# Reading a chitinase interface through side-chain swaps

The starting design is a 72-residue minibinder that rests two of its helices against a chitinase from Nocardioidaceae. Every structure and every gain or loss in binding described here comes from a computer model, and none is an experimental observation.

Target sequence: MIKFNKIAAAAAFVAAATVTGPALASQDIPWTWNSGDHDAQANFKAYGEVYHGKGYEPDSYVDWTGPSGSGRWNLGKSGNLQSLNFSWAEGKTVSLNVCQQHNLYPDDCSGKKYGVS

Starting design: NPSPDDIQIAIARDFTRDFKDNLDDGHMVAVAKIVVASLQKMLKRKEAEGSDKVPEIARLIDQLQKGLAAAQ

The two are predicted to dock like this:
């Protein structure tokens, strides 16, 4: 399904100063390491509905879920900041699980971390 | 294809499970408050539609509200 969401934030933005609990209407996912090994890290910013990620080891990835579905976003090992952008309505629950895959072990993962777009 | 509402219910189900084990996590509490509000709006729509999703949405709201009360 092709989802074309133009965020009408401009109109809602003008009224946003009076919206009850605007900090409660959205919630970022803070920067999260996959584990104490620090192989990868990711976040979600509700403003702009963007996941950010950095992978430092091979086979680093982010499993994400949002209102349009879910997917796996491969980060690799560059250490560079990468972005995965969406156009999602506000107030929707989102998640990420940042991981590094190992051949002989279960993936080394943060577990699901939750936010609101 | 699941609908946007079906996806949101599935994420809320997973969140509710995880929140029960993380009641002292301030970030989880903040998300839980927003998820309750979102589910309450969805519940009103689904009740008007006569949806068979109403019992699960109501159960998730109840579980989240109990978790929020326990986190206080």
């Amino acid at each position: 399904m092709i989802k074309f969401n133009k965020i009408a934030a401009a109109a809602a933005f003008v009224a946003a100063a009076t919206v009850t609990g605007p900090a409660l209407a959205s919630q970022d996912i803070p920067w999260t390491w996959n584990s104490g090994d620090h192989d990868a890290q990711a976040n979600f910013k509700a403003y702009g509905e963007v996941y950010h990620g950095k992978g430092y080891e091979p086979d680093s990835y982010v499993d994400w879920t949002g209102p349009s579905g879910s997917g796996r976003w491969n980060l690799g090992k560059s250490g560079n900041l990468q972005s995965l952008n969406f156009s999602w309505a506000e107030g929707k629950t989102v998640s990420l699980n940042v991981c590094q895959q190992h051949n002989l072990y279960p993936d080394d993962c943060s577990g699901k971390k939750y936010g609101v777009s | 294809n699941p609908s946007p509402d079906d996806i949101q219910i599935a994420i809320a189900r997973d969140f509710t499970r995880d929140f029960k084990d993380n009641l002292d996590d301030g970030h989880m509490v903040a998300v839980a408050k927003i998820v309750v509000a979102s589910l309450q709006k969805m519940l009103k729509r689904k009740e008007a539609e006569g949806s068979d999703k109403v019992p699960e949405i109501a159960r998730l709201i109840d579980q989240l509200q109990k978790g929020l009360a326990a986190a206080q």

On binder helix 1, I7 leans on the target's P67, Q8 lies against its K92 and T93, and I11 covers its T65, G66 and T93. The binder's D14 forms a salt bridge with target K112. The target's Y114, on a strand, is surrounded by binder residues D14, F15 and D18 from helix 1 and H27, M28 and V31 from helix 2. Further along helix 2, I34 meets target A25 and V116, and V35 meets target T93.

Swaps always refer to the binder. Each candidate is built from the current lead, the best design so far, and compared with it.

## Candidate 1

Problem: What does P4L, near the start of helix 1, do?

Solution: It comes out far behind in the prediction. Proline only grazes the target's loop residue P67, and leucine only grazes P67 and S68, while binder H27 gains a hydrogen bond to target Q27. These contacts do not explain the loss. Proline often suits the start of a helix, so its role may be structural.

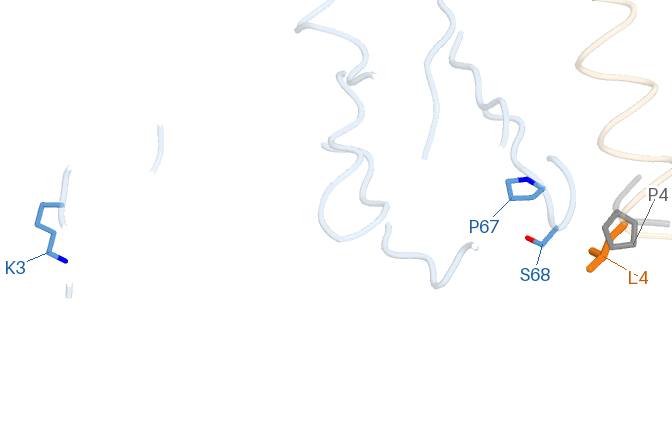
P4L near target P67 and S68, with the old side chain gray, the new one orange and target residues blue. The close-ups each come from a single predicted structure, whose polar contacts are dashed; the description keeps to bonds found in a majority of the models.

## Candidate 2

Problem: How does F15S/H27Y, with a swap in each contacting helix, fare?

Solution: The pair is predicted to be very damaging, and the model cannot place the binder reliably. In the lead, F15 rests against target Y114, while H27 touches target Q27 and hydrogen-bonds to the Y114 backbone. Losing an aromatic ring or replacing the histidine could each undermine this patch.

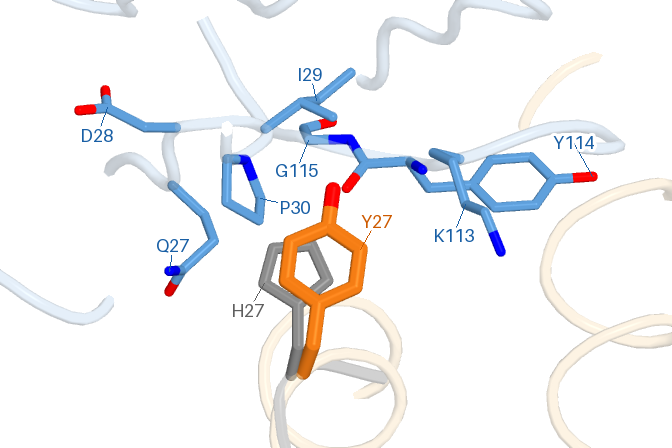
H27Y overlaid on the earlier pose, beside target Q27, Y114 and G115.

## Candidate 3

Problem: Does A37E/S38D/K44A, all in helix 2, change predicted binding?

Solution: It is predicted to bind better and becomes the current lead. S38 merely brushes target G91, whereas D38 forms a salt bridge with target K92. Positions 37 and 44 make no lasting target contact before or after. The new charge pair is the likeliest cause, though this candidate cannot separate the swaps.

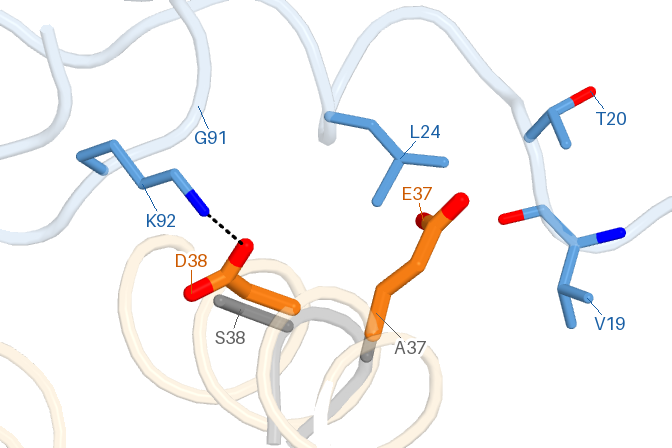
S38D and A37E with target L24, G91 and K92.

## Candidate 4

Problem: What follows from D14P/I34M/E37D, spread over helices 1 and 2?

Solution: The prediction puts it far behind. P14 loses aspartate's salt bridge to target K112 and the backbone hydrogen bond to target Y114. M34 keeps isoleucine's contact with target V116 and adds A25, while position 37 stays clear of the target. Proline is the main suspect because it tends to disrupt a helix midway, but it is not tested alone.

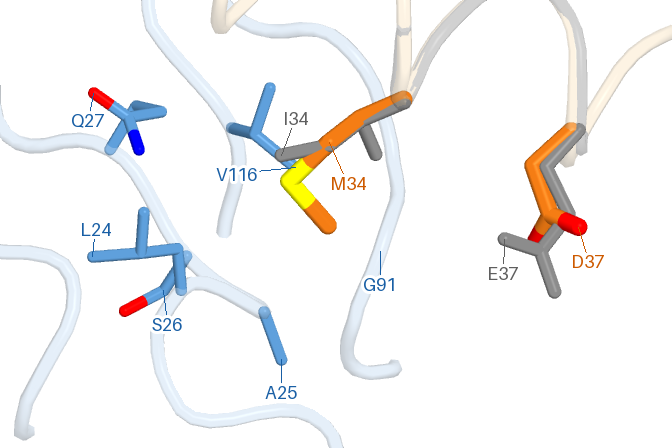
I34M and E37D near target A25 and V116, with the old binder overlaid on the new pose.

## Candidate 5

Problem: What is the effect of D18S in helix 1?

Solution: It is predicted to bind worse. Aspartate both hydrogen-bonds to target Y114 and nestles against it, while serine hardly reaches it. Serine can form hydrogen bonds too, but seems too short to do so from here.

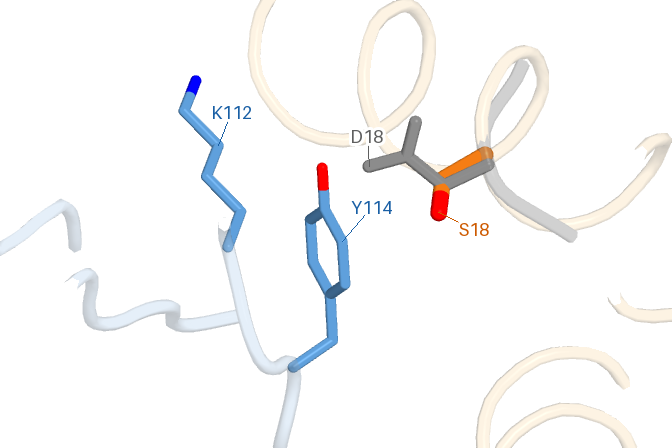
D18S beside target K112 and Y114.

## Candidate 6

Problem: Each swap in F15Y/I34Y/V35I enlarges a side chain. What happens?

Solution: The set is predicted to be strongly harmful. Y15 still lies against target Y114, and I35 against target T93. Y34 keeps target V116, adds A25 and Q27, and hydrogen-bonds to the L24 backbone. The contacts offer no explanation, and they show that touching more of the target need not improve a prediction.

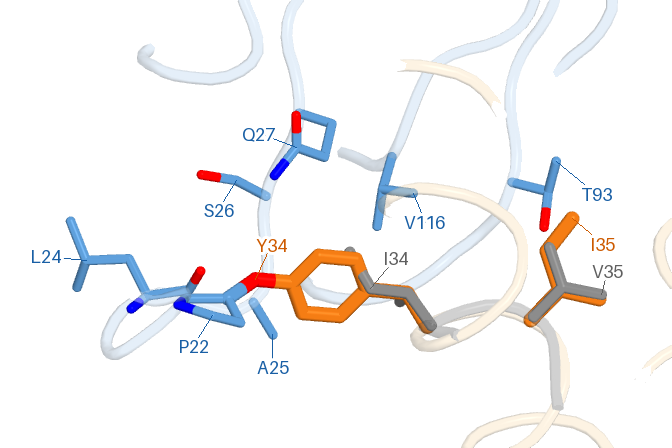
I34Y and V35I with target L24, A25, Q27, T93 and V116.

## Candidate 7

Problem: E37L replaces an acid in helix 2 with a hydrophobic residue. How does it compare?

Solution: It is predicted to be harmless, with no clear gain, so the lead keeps E37. Glutamate has no persistent target contact, while leucine settles against target P22. That extra contact at the edge of the site appears to be worth little.

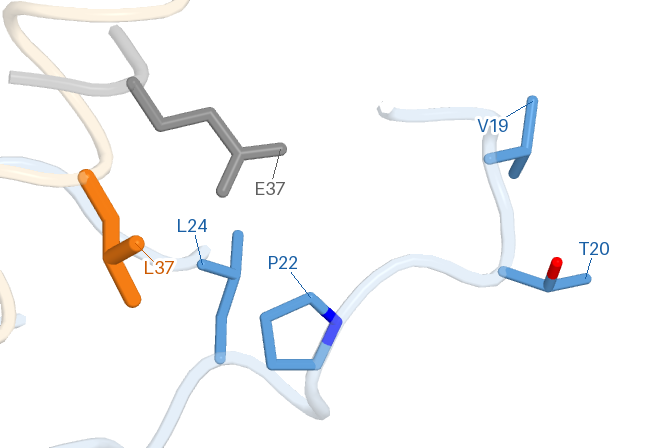
E37L near target T20, P22 and L24.

## Candidate 8

Problem: Where does D14M, in helix 1, leave the design?

Solution: It comes out behind in the prediction. The backbone hydrogen bond to target Y114 survives, and binder H27 gains contact with target Q27, but the salt bridge to target K112 disappears. A long nonpolar side chain probably has little to offer beside a lysine and a tyrosine hydroxyl.

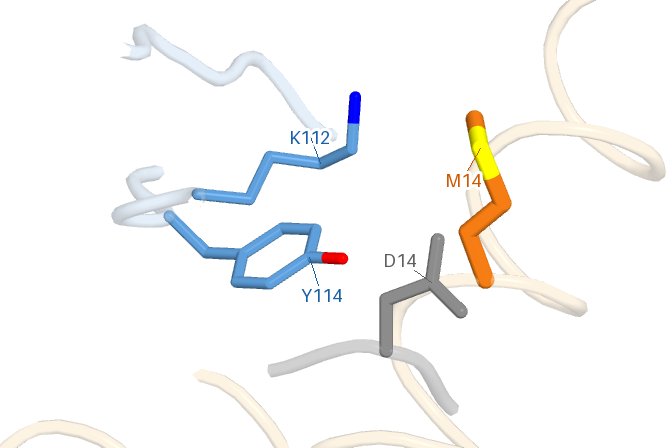
D14M beside target K112 and Y114.

## Candidate 9

Problem: What about Q8D/D14M/D38S, which relocates acidic charge on helices 1 and 2?

Solution: This candidate is predicted to bind much worse. D8 gains a salt bridge to target K92 but gives up glutamine's hydrogen bond to the target's T93 backbone. M14 loses its links to target K112 and Y114, retaining only faint contact, and S38 loses the bridge to K92. The new charge pair apparently cannot make up for the combined losses.

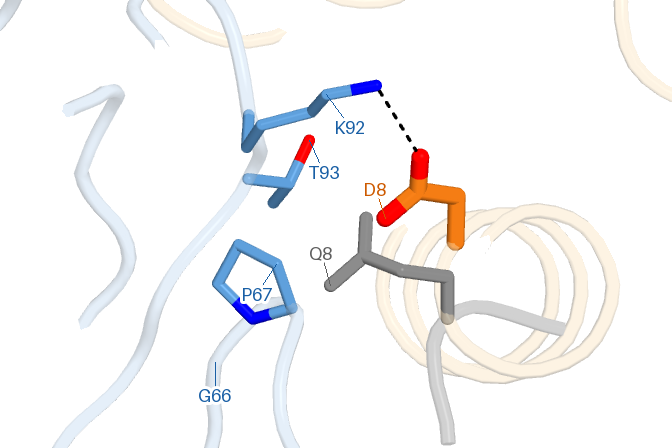
Q8D with target P67, K92 and T93.

## Candidate 10

Problem: How do the tryptophans of D14W/F15W/E37W perform?

Solution: They are predicted to be severely damaging, and no dependable binding arrangement emerges. In the lead, D14 pairs with target K112 and F15 sits against target Y114, while E37 is free. Adjacent bulky rings may crowd the Y114 patch, but without a reliable structure that remains a guess.

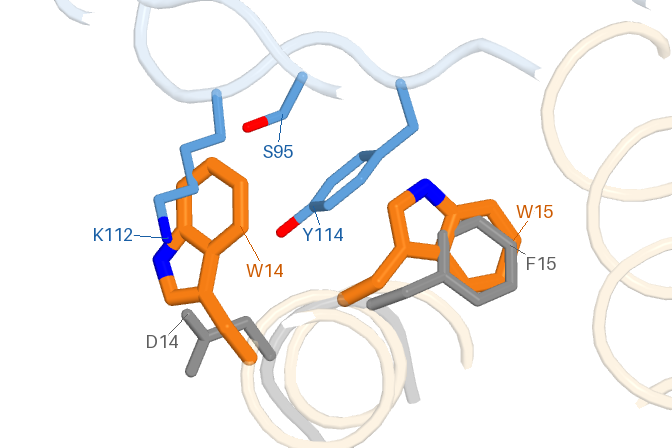
D14W and F15W overlaid on the earlier pose, near target S95, K112 and Y114.

## Candidate 11

Problem: I11L changes the branching of a helix 1 side chain. Does it matter?

Solution: The swap is predicted to be advantageous and joins the current lead. Leucine keeps contact with target T65 and T93 and trades G66 for V94, while binder Q8 now also rests against T93. Branching further from the backbone may fit these strands better, and leucine also favors helices more than isoleucine does.

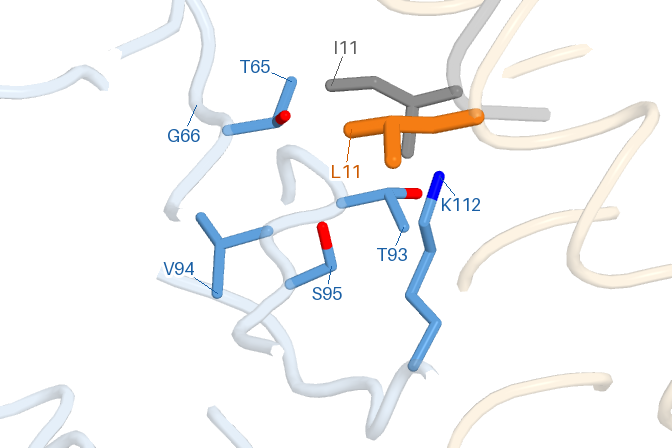
I11L against target T65, G66, T93 and V94.

## Candidate 12

Problem: What does F15Y do by itself in helix 1?

Solution: By itself it is predicted to bind far worse. Either ring lies against target Y114, but with tyrosine present, binder M28 loses its own contact with Y114. The added hydroxyl may disturb a snug nonpolar cluster. This swap could also account for much of the loss in candidate 6.

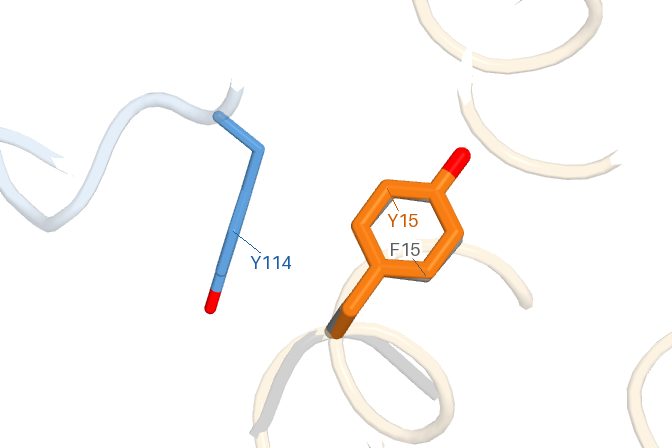
F15Y beside target Y114.

## Candidate 13

Problem: How is V35H, in helix 2, received?

Solution: It falls well behind in the prediction. Valine only skims target T93 in the current lead, whereas histidine presses against it and forms a hydrogen bond. Meanwhile, binder Q8 loses its packing against T93, and binder L11 loses target V94. The larger polar ring seems to win its contact at the expense of helix 1.

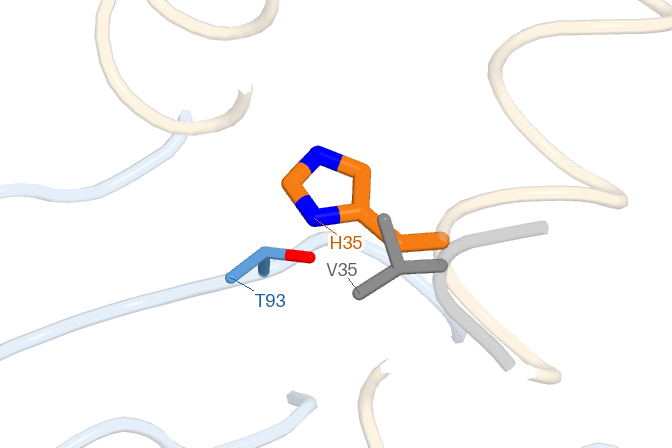
V35H beside target T93.

## Candidate 14

Problem: D38N turns an acid in helix 2 into an amide. What is the result?

Solution: The swap is predicted to be harmful. Aspartate lies along target K92 and forms a salt bridge with it, while asparagine instead hydrogen-bonds to the target's G91 backbone. Since the side chains are similar in size, the charge probably matters, which supports D38 as a contributor in candidate 3.

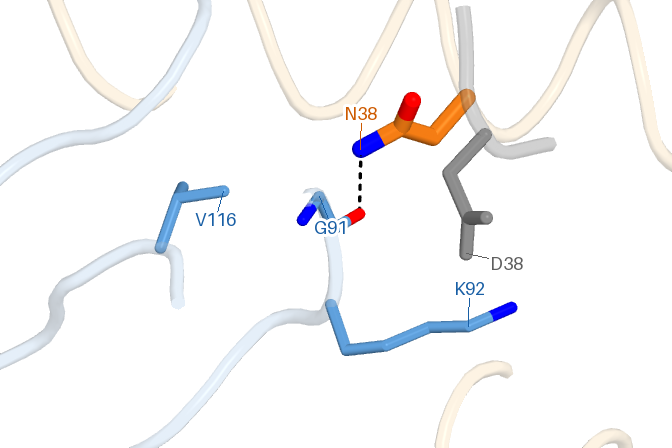
D38N with target G91 and K92.

## Candidate 15

Problem: How does D38N fare within P4A/Q8D/D38N, which adds swaps in helix 1?

Solution: The combination comes out far behind in the prediction, and the binder shifts on the target. A4, like proline, just brushes target P67. D8 keeps contact with target K92 and the hydrogen bond to the T93 backbone, but loses packing against T93. N38 again exchanges K92 for G91. The loss is larger than with D38N alone, suggesting an added cost from one or both helix 1 swaps.

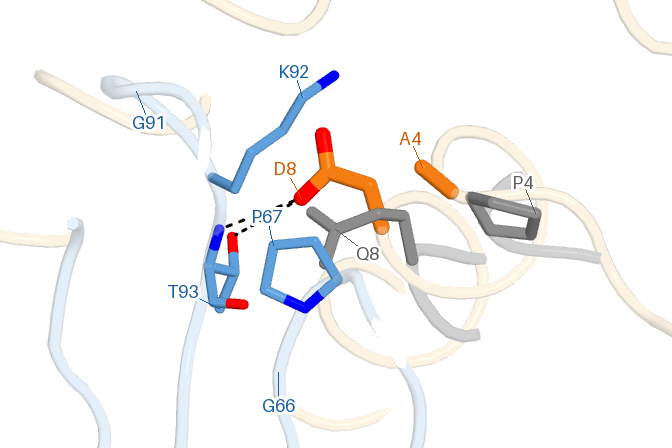
Q8D and P4A near target P67, K92 and T93.

## Candidate 16

Problem: What comes of D14S/E37R, which replaces an acid in each contacting helix?

Solution: It comes out ahead in the prediction and becomes the current lead. S14 gives up the salt bridge to target K112 and the packing against target Y114, but keeps the backbone hydrogen bond to Y114 and adds a side-chain one. Position 37 stays marginal, grazing target A23 and L24 instead of P22 and A23.

The binder also shifts. Its F15 gains a backbone hydrogen bond to Y114, its H27 meets target Q27, and its K33 meets target A23. A small polar residue at 14 may allow closer seating, although neither swap is isolated. The K112 bridge is evidently dispensable here, so methionine's poor showing may reflect its bulk or lack of polarity.

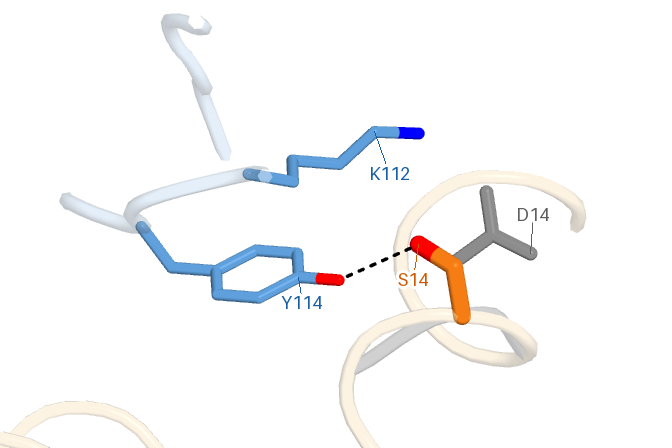
D14S beside target K112 and Y114, with the old binder overlaid on the new pose.

## Candidate 17

Problem: D18A/D38N/Q65E touches all three helices. What is predicted?

Solution: Predicted binding is far worse, and the binder's placement becomes uncertain. Alanine cannot make D18's hydrogen bond to target Y114, and asparagine cannot make D38's salt bridge to target K92. Q65 has only a glancing contact with target A16 in the lead. Replacing either aspartate was costly earlier, so losing both is a plausible cause.

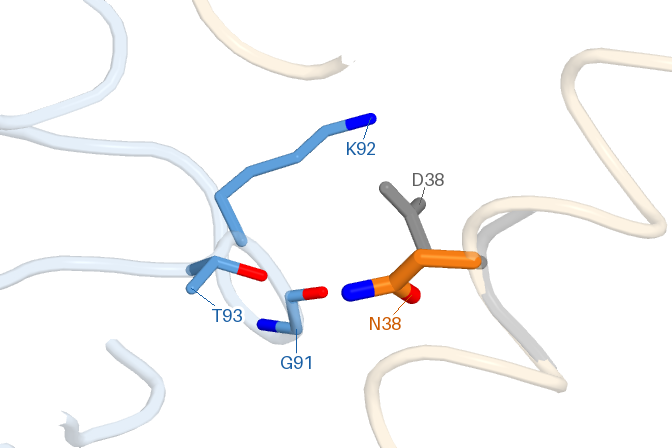
D38N overlaid on the earlier pose, near target G91, K92 and T93.

## Candidate 18

Problem: What does A30G, removing a methyl group from helix 2, do?

Solution: It is predicted to be tolerated, finishing about level, and the lead keeps A30. Both residues only skim target Q27. Binder K33 loses its contact with target A23, which suggests that this peripheral contact adds little.

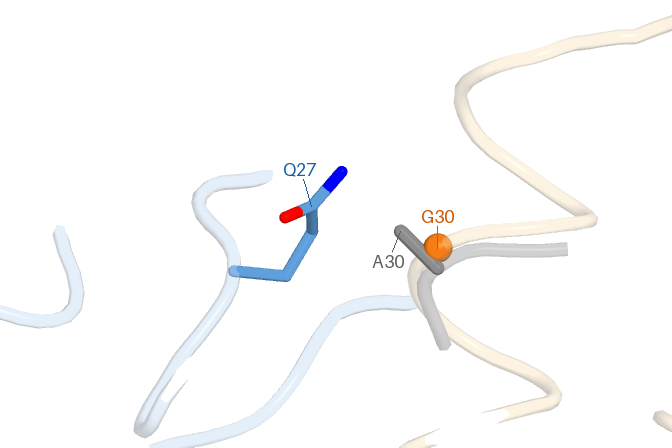
A30G beside target Q27.

## What this target wants from a binder

The best design is candidate 16, which carries I11L/D14S/A37R/S38D/K44A relative to the start. It is predicted to bind far better than the starting design, and its interface is modelled with confidence.

Final design: NPSPDDIQIALARSFTRDFKDNLDDGHMVAVAKIVVRDLQKMLARKEAEGSDKVPEIARLIDQLQKGLAAAQ

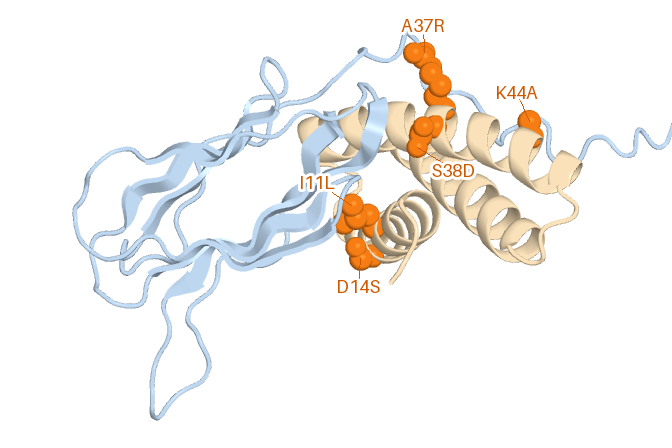
The whole final complex, with the target pale blue, the binder pale orange and side chains that differ from the start as orange spheres.

The predictions favor a close fit around target Y114. On the binder, that means phenylalanine at 15, aspartate at 18 to reach the tyrosine, and a small polar serine at 14, at least alongside R37. Binder H27, M28 and V31 complete this patch, though none is tested alone.

Along the target's strands, the predictions favor leucine at binder position 11 against T65, T93 and V94, and a negative charge at 38 facing K92. The binder retains Q8 against K92 and T93, I34 against V116, a compact valine at 35, and P4, whose benefit is unexplained by contacts. Binder positions 30 and 37 appear more forgiving.

The predictions disfavor methionine at 14, an added hydroxyl at 15, serine at 18, histidine at 35 and loss of the charge at 38. Proline at 14, tryptophans at 14 and 15, and aspartate at 8 are suspect only from combined swaps. A new contact is best judged together with what its neighbors lose.